# Fitting an antibody to the loops of an IS200/IS605 transposase

Lysine and arginine carry their charges at the ends of long, partly greasy side chains. When they share a surface with aromatic rings and exposed backbone, a binder must handle charge, shape and hydrogen bonding together. That is the problem posed by this loop-rich site on an IS200/IS605 family transposase from Oscillatoriophycideae. All structures and binding changes here are computed, not measured.

Target sequence: MARSLRAFAHSFCSIQIHMVFVTKYRHPVLTEQIESDLIELCRSICAKNRSYLIEAKADLEMKDHLHLLIDLAPDVAVSKIANTMKTVTSREIRKRYGAELKPYYWKPVFWKRGYCAVSGGGASLEVIKSYIQSQGKDD

Starting antibody Fv: VH: QVQLVQSGAEVKKPGSSVKVSCKASGYTFTDYVMHWVRQAPGQGLEWIGVIDPEDDAPAYNQKFKGRATITADKSTSTAYMELSSLRSEDTAVYYCARALSMYYDTLYAMGVWGQGTLVTVSS VL: QIQLTQSPSSLSASVGDRVTITCSASSSVKYMYWYQQKPGKAPKAWIYKTNKLVSGVPSRFSGSGSGTDYTLTISSLQPEDFATYYCQQVSGPSVTFGGGTKVEIK

This is the structural model for those sequences.
């Protein structure tokens, strides 16, 4: 499909990054309600970083990972926006859904450590799939 | 190849403490939670607690809160369980046990067990 | 908080017999887990997620159940099955075990 360019000072950019976050222990905690709140939080974080959330979707079958597609401002580090999203969403979801999460987590955690981030394109989907499959696999 | 090797048997007096070690090898220590379970002579199994070595965060059976301390040392791949204010009824074999896998539905399935550590509490 | 009651506490059976061990929970649980323990040895994981055999467990073993009532069945008892069997559940981070069922060869 045609890609929209966004203006940044003296340039026009479309820098699309796929991201995946996995729940700690891969608990199936990404309900429709939590997904809705996650999307709202991630959209707000993107806007505050002059970036745009194109799509966000939790895996509704396994309920243990969140896919994001972000049009990233060229001066925003991928690691910065990923870490901000994980920190803010973890804190806010744990605050809003404490009772629902209590059976799953005995400590203030929501996401597994780390994330996957790849540039857009067909090959990126295979990298993401491999990453998700490896999260929790024994050596 | 995956092994959990525990410290040796101990004889303790009432009111004292014991600290049992569990050295892990053959896998990435921080990827799996570690459970502690005890078994008094002729009795069944009793869960003491669990620790996630990645962030050193234990949870305890309520019966042992205040007396049990579970820790993990990532640098030596060793988990520890300390039980204080010992009584004669704490005489048991103490086991460490690693989760069967990293997935949530096997997180509490205890797949790999140490050889056990006999702790005898006698007056 | 969930109590597990195993029945019977012990049994004697002959080689070739069908043996059934029950585990009843005080309230509904999602899965049951089973362990085999021989005298002087650490327990071994035997069945997980109610009906899945741990690698290396003979196919004569099976698990079933849902809600509060779960069973472990040995279709044709063998001499090496002489052991104590424990059920286990998880509620939150809390784990409880049943009292055990000792299986003895007659």
């Amino acid at each position: 499909m045609a890609r929209s360019l966004r203006a940044f000072a003296h340039s026009f950019c479309s820098i699309q990054i796929h991201m995946v976050f996995v729940t700690k222990y891969r608990h199936p905690v990404l309900t429709e309600q939590i997904e809705s709140d996650l999307i709202e939080l991630c959209r707000s974080i993107c806007a505050k970083n002059r970036s745009y959330l194109i799509e966000a979707k939790a895996d509704l079958e396994m309920k243990d990972h969140l896919h994001l597609l972000i049009d990233l401002a060229p001066d925003v580090a991928v690691s910065k926006i990923a870490n901000t999203m994980k920190t803010v969403t973890s804190r806010e979801i744990r605050k809003r859904y404490g009772a629902e999460l209590k059976p799953y987590y005995w400590k203030p955690v929501f996401w597994k450590r780390g994330y996957c981030a790849v540039s857009g394109g067909g090959a990126s989907l295979e990298v993401i799939k491999s990453y998700i499959q490896s999260q929790g696999k024994d050596d | 190849q995956v092994q959990l090797v525990q410290s040796g048997a101990e004889v303790k007096k009432p009111g004292s403490s014991v600290k049992v070690s569990c050295k892990a090898s053959g896998y990435t220590f921080t990827d799996y939670v570690m459970h502690w379970v005890r078994q008094a002579p002729g009795q069944g199994l009793e869960w003491i607690g669990v620790i996630d070595p990645e962030d050193d965060a234990p949870a305890y059976n309520q019966k042992f809160k205040g007396r049990a301390t579970i820790t993990a040392d990532k640098s030596t791949s060793t988990a520890y369980m300390e039980l204080s204010s010992l009584r004669s009824e704490d005489t048991a074999v103490y086991y460490c046990a690693r989760a069967l896998s990293m997935y949530y539905d096997t997180l509490y399935a205890m797949g790999v067990w140490g050889q056990g550590t006999l702790v005898t509490v006698s007056s | 908080q969930i109590q597990l009651t195993q029945s019977p506490s012990s049994l004697s059976a002959s080689v070739g017999d069908r043996v059934t061990i029950t585990c009843s929970a005080s309230s509904s649980v999602k899965y049951m887990y089973w362990y085999q323990q021989k005298p002087g040895k650490a327990p071994k994981a035997w069945i997980y997620k109610t009906n899945k055999l741990v690698s290396g467990v003979p196919s004569r073993f099976s698990g079933s159940g849902s809600g509060t009532d779960y069973t472990l069945t040995i279709s044709s008892l063998q001499p090496e099955d002489f052991a104590t069997y424990y059920c286990q559940q998880v509620s939150g981070p809390s784990v409880t075990f049943g009292g055990g069922t000792k299986v003895e060869i007659k």

Numbering runs sequentially along each chain, and antibody residues are marked heavy or light. Each variant is built on the parent, the best design so far, and compared with it.

At the start, heavy D52, E54 and D55 in CDR-H2 face target K24, K107 and R113. CDR-H3 lies along target Y25 to P28 and reaches target G136. Heavy V50, heavy A59 and light P93 rest against target W106.

## CDR-H2 and the tip of CDR-H3

The heavy P58R + Y104F variant is examined for binding, and the prediction is a large loss relative to the parent. Heavy P58 only grazes target W106, while heavy Y104 makes a main-chain hydrogen bond with target Y25 and lies against H27 and P28. The variant cannot be placed reliably, so its contacts are unknown. Losing proline's rigidity, adding positive charge near a basic surface or removing the tyrosine hydroxyl could each contribute.

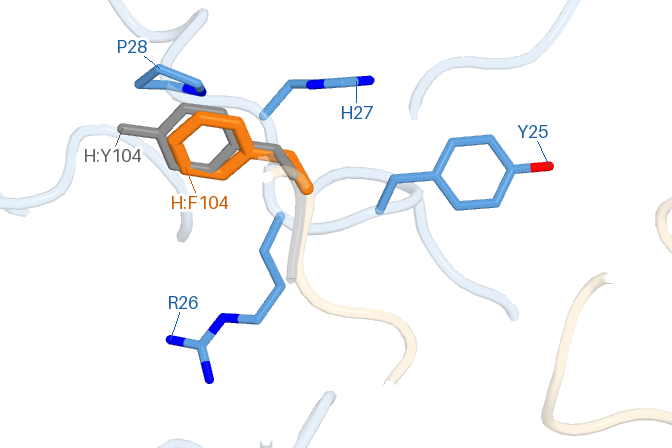
Heavy Y104F is shown with the old side chain in gray, the new one in orange and target Y25, R26, H27 and P28 in blue. In every panel, a dashed line is a polar contact in that particular model; some don't hold up in repeat predictions, and the text doesn't count them.

Next is heavy Y32L + A57V, predicted to do little to binding. Heavy position 32 has no lasting target contact with either side chain. At heavy 57, valine keeps alanine's backbone hydrogen bond to target W106 and its contact with K107, so the extra bulk appears to add nothing. The parent stays.

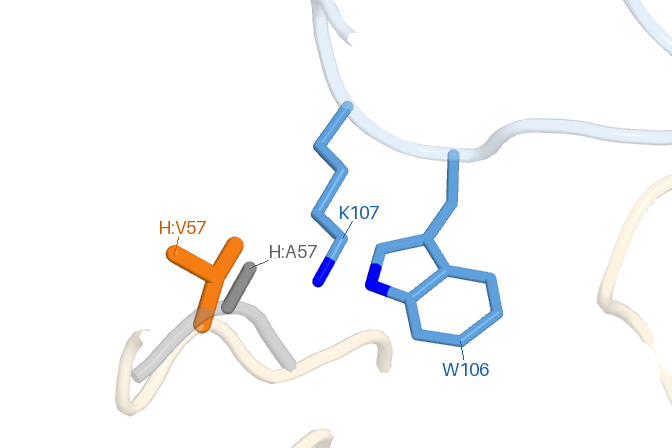
Heavy A57V is shown beside target W106 and K107.

Here heavy E54Q + Y104F lowers predicted binding. In the parent, heavy E54 forms salt bridges with target K24 and R113. Glutamine has a similar shape but no charge, a plausible cost, though there is no dependable structure to confirm it. Heavy Y104F appears in both losses so far and cannot be cleared of blame.

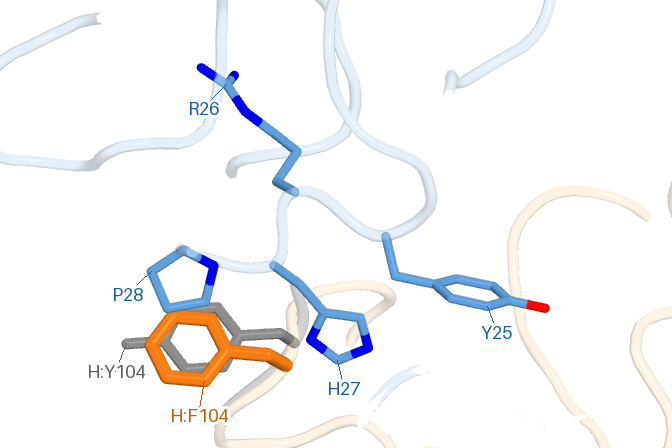
Heavy Y104F is shown against target Y25 through P28.

## CDR-H3 and the target's tail

It seems that heavy M102T + Y104D, placed in the parent, is favorable to modelled binding. Methionine at heavy 102 simply leans on target G136, whereas threonine rests against K137 and hydrogen-bonds to its backbone through both main chain and side chain. A small hydroxyl-bearing residue may suit this exposed backbone better.

Aspartate at heavy 104 gives up the ring's contact with target H27 and P28 but keeps the main-chain bond to Y25. Elsewhere, heavy R98 gains a salt bridge with target D139, heavy Y103 meets target Y25 and heavy L107 reaches target W106, while heavy V33 and V50 loosen their hold on those rings. Neither swap can take the credit alone, and both enter the new parent.

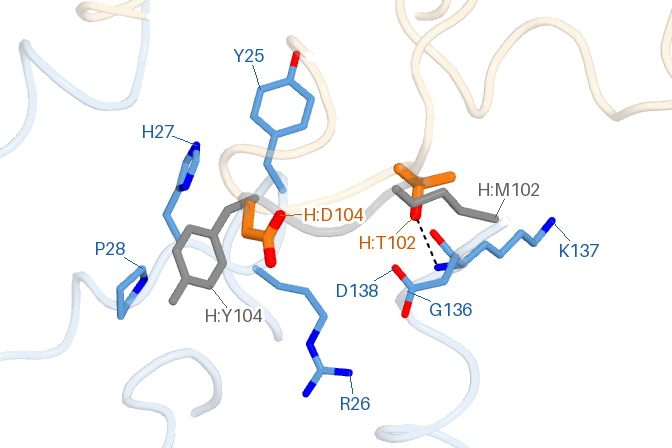
Heavy M102T + Y104D is shown with target Y25 through P28 and G136 through D138.

For heavy S101G + D104W, the computed result is parity with the parent. Tryptophan keeps the main-chain bond and restores ring contact with target H27 and P28, and heavy V33 and V50 regain their packing. Glycine, however, largely gives up serine's contact with target D138. The effects may cancel, or each may be small. Neither swap is kept.

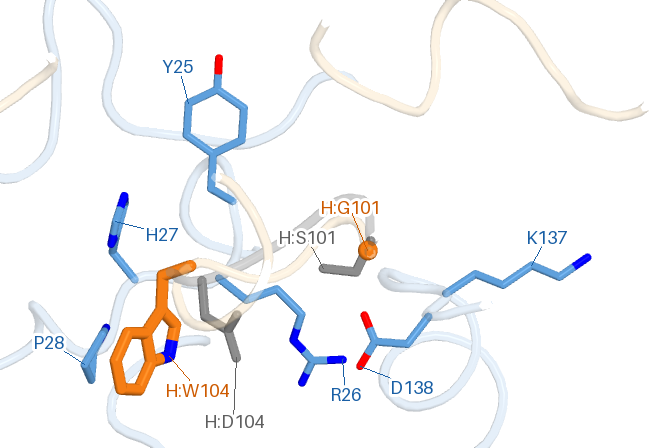
Heavy S101G + D104W is shown with target Y25 through P28, K137 and D138.

## Around target Y25 and W106

The predicted call on heavy V33R + light G92F is sharply reduced binding. In the parent, heavy V33 sits at the fringe of target Y25 and W106, and light G92 just brushes target P103. No trustworthy arrangement emerges for the variant. Arginine may crowd the rings and bring unwelcome charge, or phenylalanine may disturb CDR-L3, but the pair does not separate these possibilities.

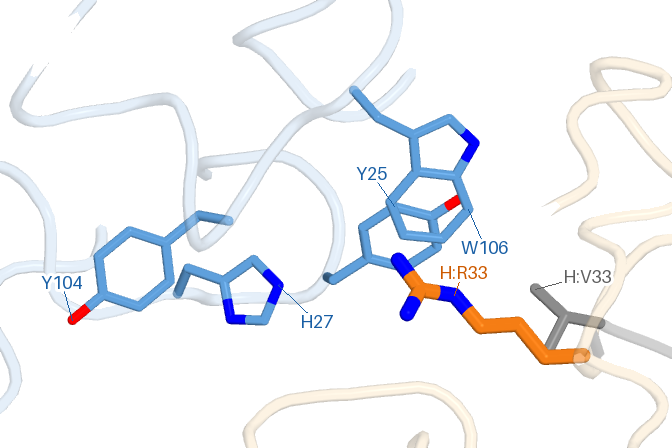
Heavy V33R is shown near target Y25, H27, Y104 and W106.

Here heavy L107Y + light P93W greatly lowers expected binding. Heavy L107 spans target Y25 and W106, and light P93 supports that same tryptophan. Both replacements are larger and might overfill space that compact side chains already occupy. This remains an inference, since the variant has no well-defined placement. The parent is unchanged.

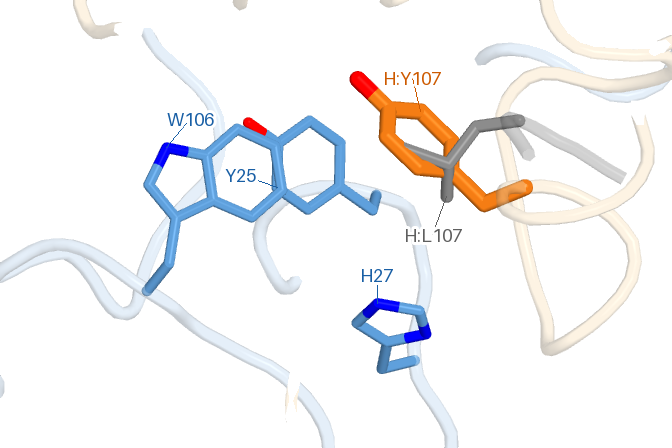
Heavy L107Y is shown with target Y25, H27 and W106.

## The basic patch and the CDR-H3 contacts

Placed in the parent, heavy D55E appears favorable to predicted binding. Aspartate pairs with target K107. Glutamate, longer by a methylene, instead forms salt bridges with target K24 and R113 and lies along K24, K107 and V109. Its neighbors adjust: heavy D52 loses its bridge to target K107, and heavy E54 trades its bridge to target R113 for a backbone hydrogen bond.

Because this swap comes alone, the gain belongs to it. The charge is unchanged, so reach and added packing are the likely reasons. Heavy E55 is carried forward.

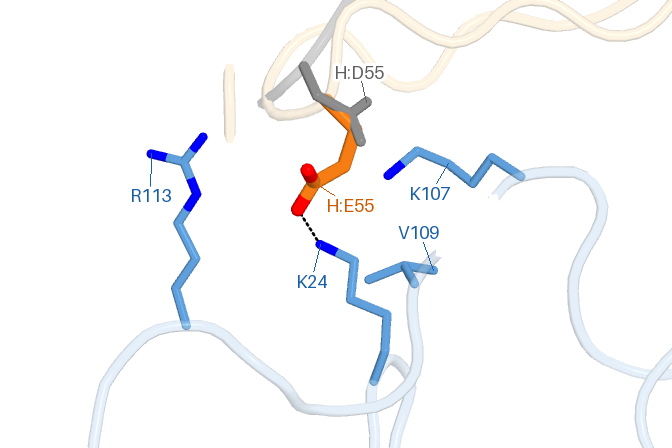
Heavy D55E is shown among target K24, K107, V109 and R113.

With heavy E55D + D104Y, the modelled result is a large loss of binding relative to the parent. Shortening heavy 55 presumably sacrifices the reach just gained, and tyrosine removes a negative charge from CDR-H3. Yet the starting design has both residues and still settles on the target, while this variant finds no convincing position. The contacts do not explain so large a drop.

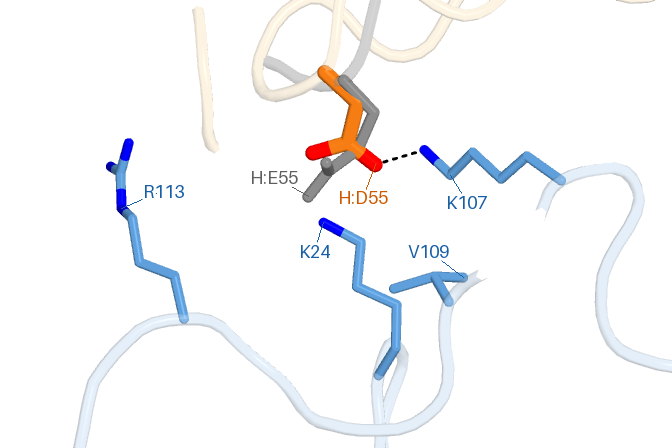
Heavy E55D is shown with target K24, K107, V109 and R113.

Next comes heavy Y103I + Y108F, predicted to enhance binding. Tyrosine at heavy 103 contacts only target G136, whereas isoleucine nestles among Y25, R26, G136 and K137. Its branched shape may fit better where these target segments meet. Heavy 108 stays against target W106 with or without its hydroxyl.

Nearby, heavy D104 gains a hydrogen bond and packing with target H27, and heavy V33 meets target W106. The contacts point toward isoleucine, but no variant isolates it. Both swaps join the parent.

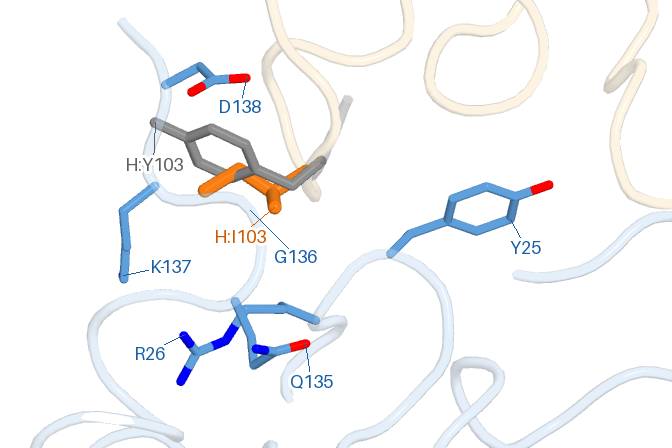
Heavy Y103I is shown with target Y25, R26 and Q135 through D138.

Here heavy D52S + E54K steeply lowers computed binding. Both parent acids form salt bridges with target K24, and heavy D52 also hydrogen-bonds to target Y25. The swaps remove one negative charge and reverse another beside target K24 and R113. Lost attraction and new repulsion are a reasonable reading, although the variant's geometry is too uncertain to show them.

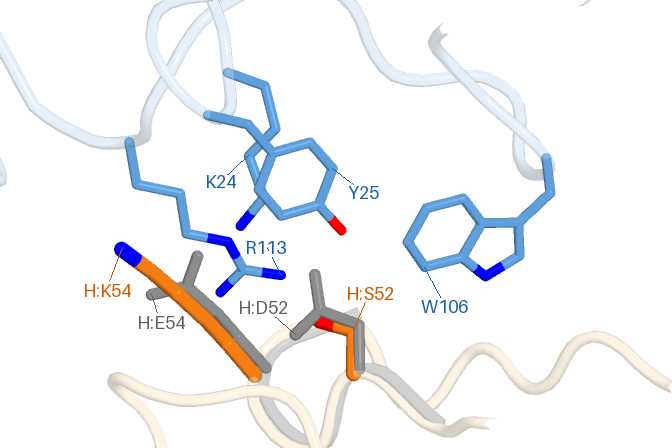
Heavy D52S + E54K is laid onto the parent's pose beside target K24, Y25, W106 and R113.

## CDR-L3 and the heavy-chain loops

It seems that light G92Y is inconsequential for predicted binding. Tyrosine reaches target P103 and W106, where glycine offers almost nothing, but heavy V50 and light P93 lose their contact with that tryptophan. New packing apparently just replaces old, and the parent stays. A ring can evidently fit here, which casts more suspicion on heavy V33R in its earlier pairing with light G92F.

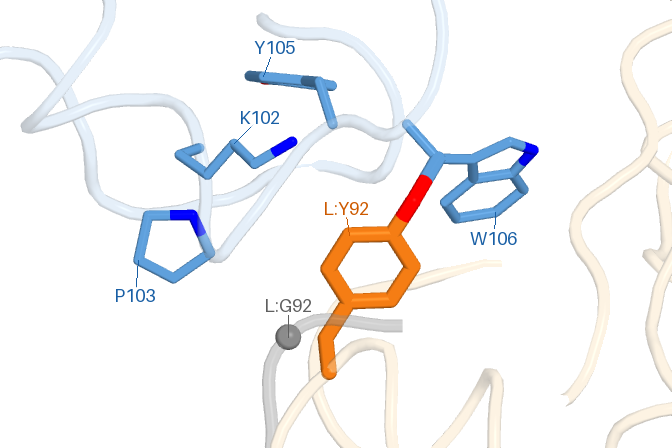
Light G92Y is shown near target K102, P103, Y105 and W106.

Binding of the heavy L100Y + D104H variant is computed to be about level with the parent. Heavy 100 makes no persistent contact either way. Histidine keeps the main-chain bond to target Y25 but leaves H27 for R26 and D138. Heavy T106 and light K49 also engage target D138, while heavy V33 and V50 slip from target W106. This looks like another even exchange, and it is not adopted.

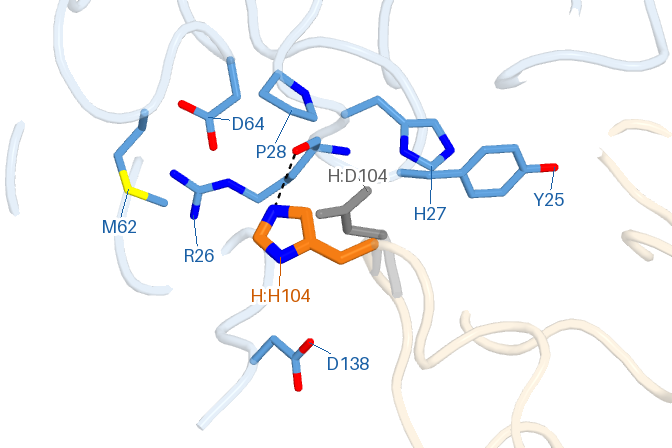
Heavy D104H is shown with target Y25 through P28, M62, D64 and D138.

For heavy E55D + light P93M, the predicted call is little change in binding. Aspartate holds on to target K107 but loses glutamate's salt bridges with K24 and R113. Methionine keeps proline's contact with target W106 and adds target Y104. That packing may offset the shorter acid, or acid length may matter less in this parent. Neither swap is kept.

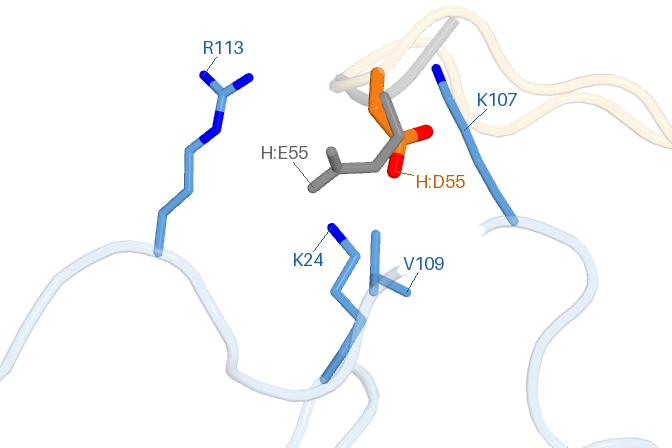
Heavy E55D is shown facing target K24, K107, V109 and R113.

## The whole interface

The best design carries heavy D55E + M102T + Y103I + Y104D + Y108F, with the light chain unchanged. It is predicted to bind far better than the start, with moderate confidence in the modelled interface.

Its sequences: VH: QVQLVQSGAEVKKPGSSVKVSCKASGYTFTDYVMHWVRQAPGQGLEWIGVIDPEEDAPAYNQKFKGRATITADKSTSTAYMELSSLRSEDTAVYYCARALSTIDDTLFAMGVWGQGTLVTVSS VL: QIQLTQSPSSLSASVGDRVTITCSASSSVKYMYWYQQKPGKAPKAWIYKTNKLVSGVPSRFSGSGSGTDYTLTISSLQPEDFATYYCQQVSGPSVTFGGGTKVEIK

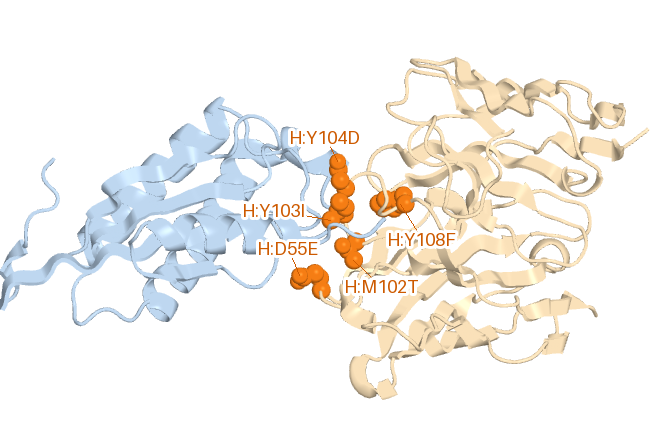
The whole complex is shown with the target in pale blue, the antibody in pale orange and the side chains that differ from the start as orange spheres.

The predictions favor acids at heavy 52, 54 and 55, facing target K24, K107 and R113, with glutamate at heavy 55 the only gain traced to a single swap. Around target Y25 and W106, they favor a nonpolar lining of heavy V33, V50, A59, L107 and F108, with light P93. In CDR-H3, the preferred combination is a small hydrogen-bonding residue at heavy 102, a branched hydrophobe at heavy 103 and aspartate at heavy 104. That last position bonds to target Y25 through its main chain, and also accepts tryptophan or histidine in paired swaps.

The predictions argue against stripping or reversing the CDR-H2 charges and, less certainly, against arginine at heavy 33 or 58, phenylalanine at heavy 104, or enlarging heavy 107 and light 93 together. They offer no reward for a new contact that merely displaces an old one.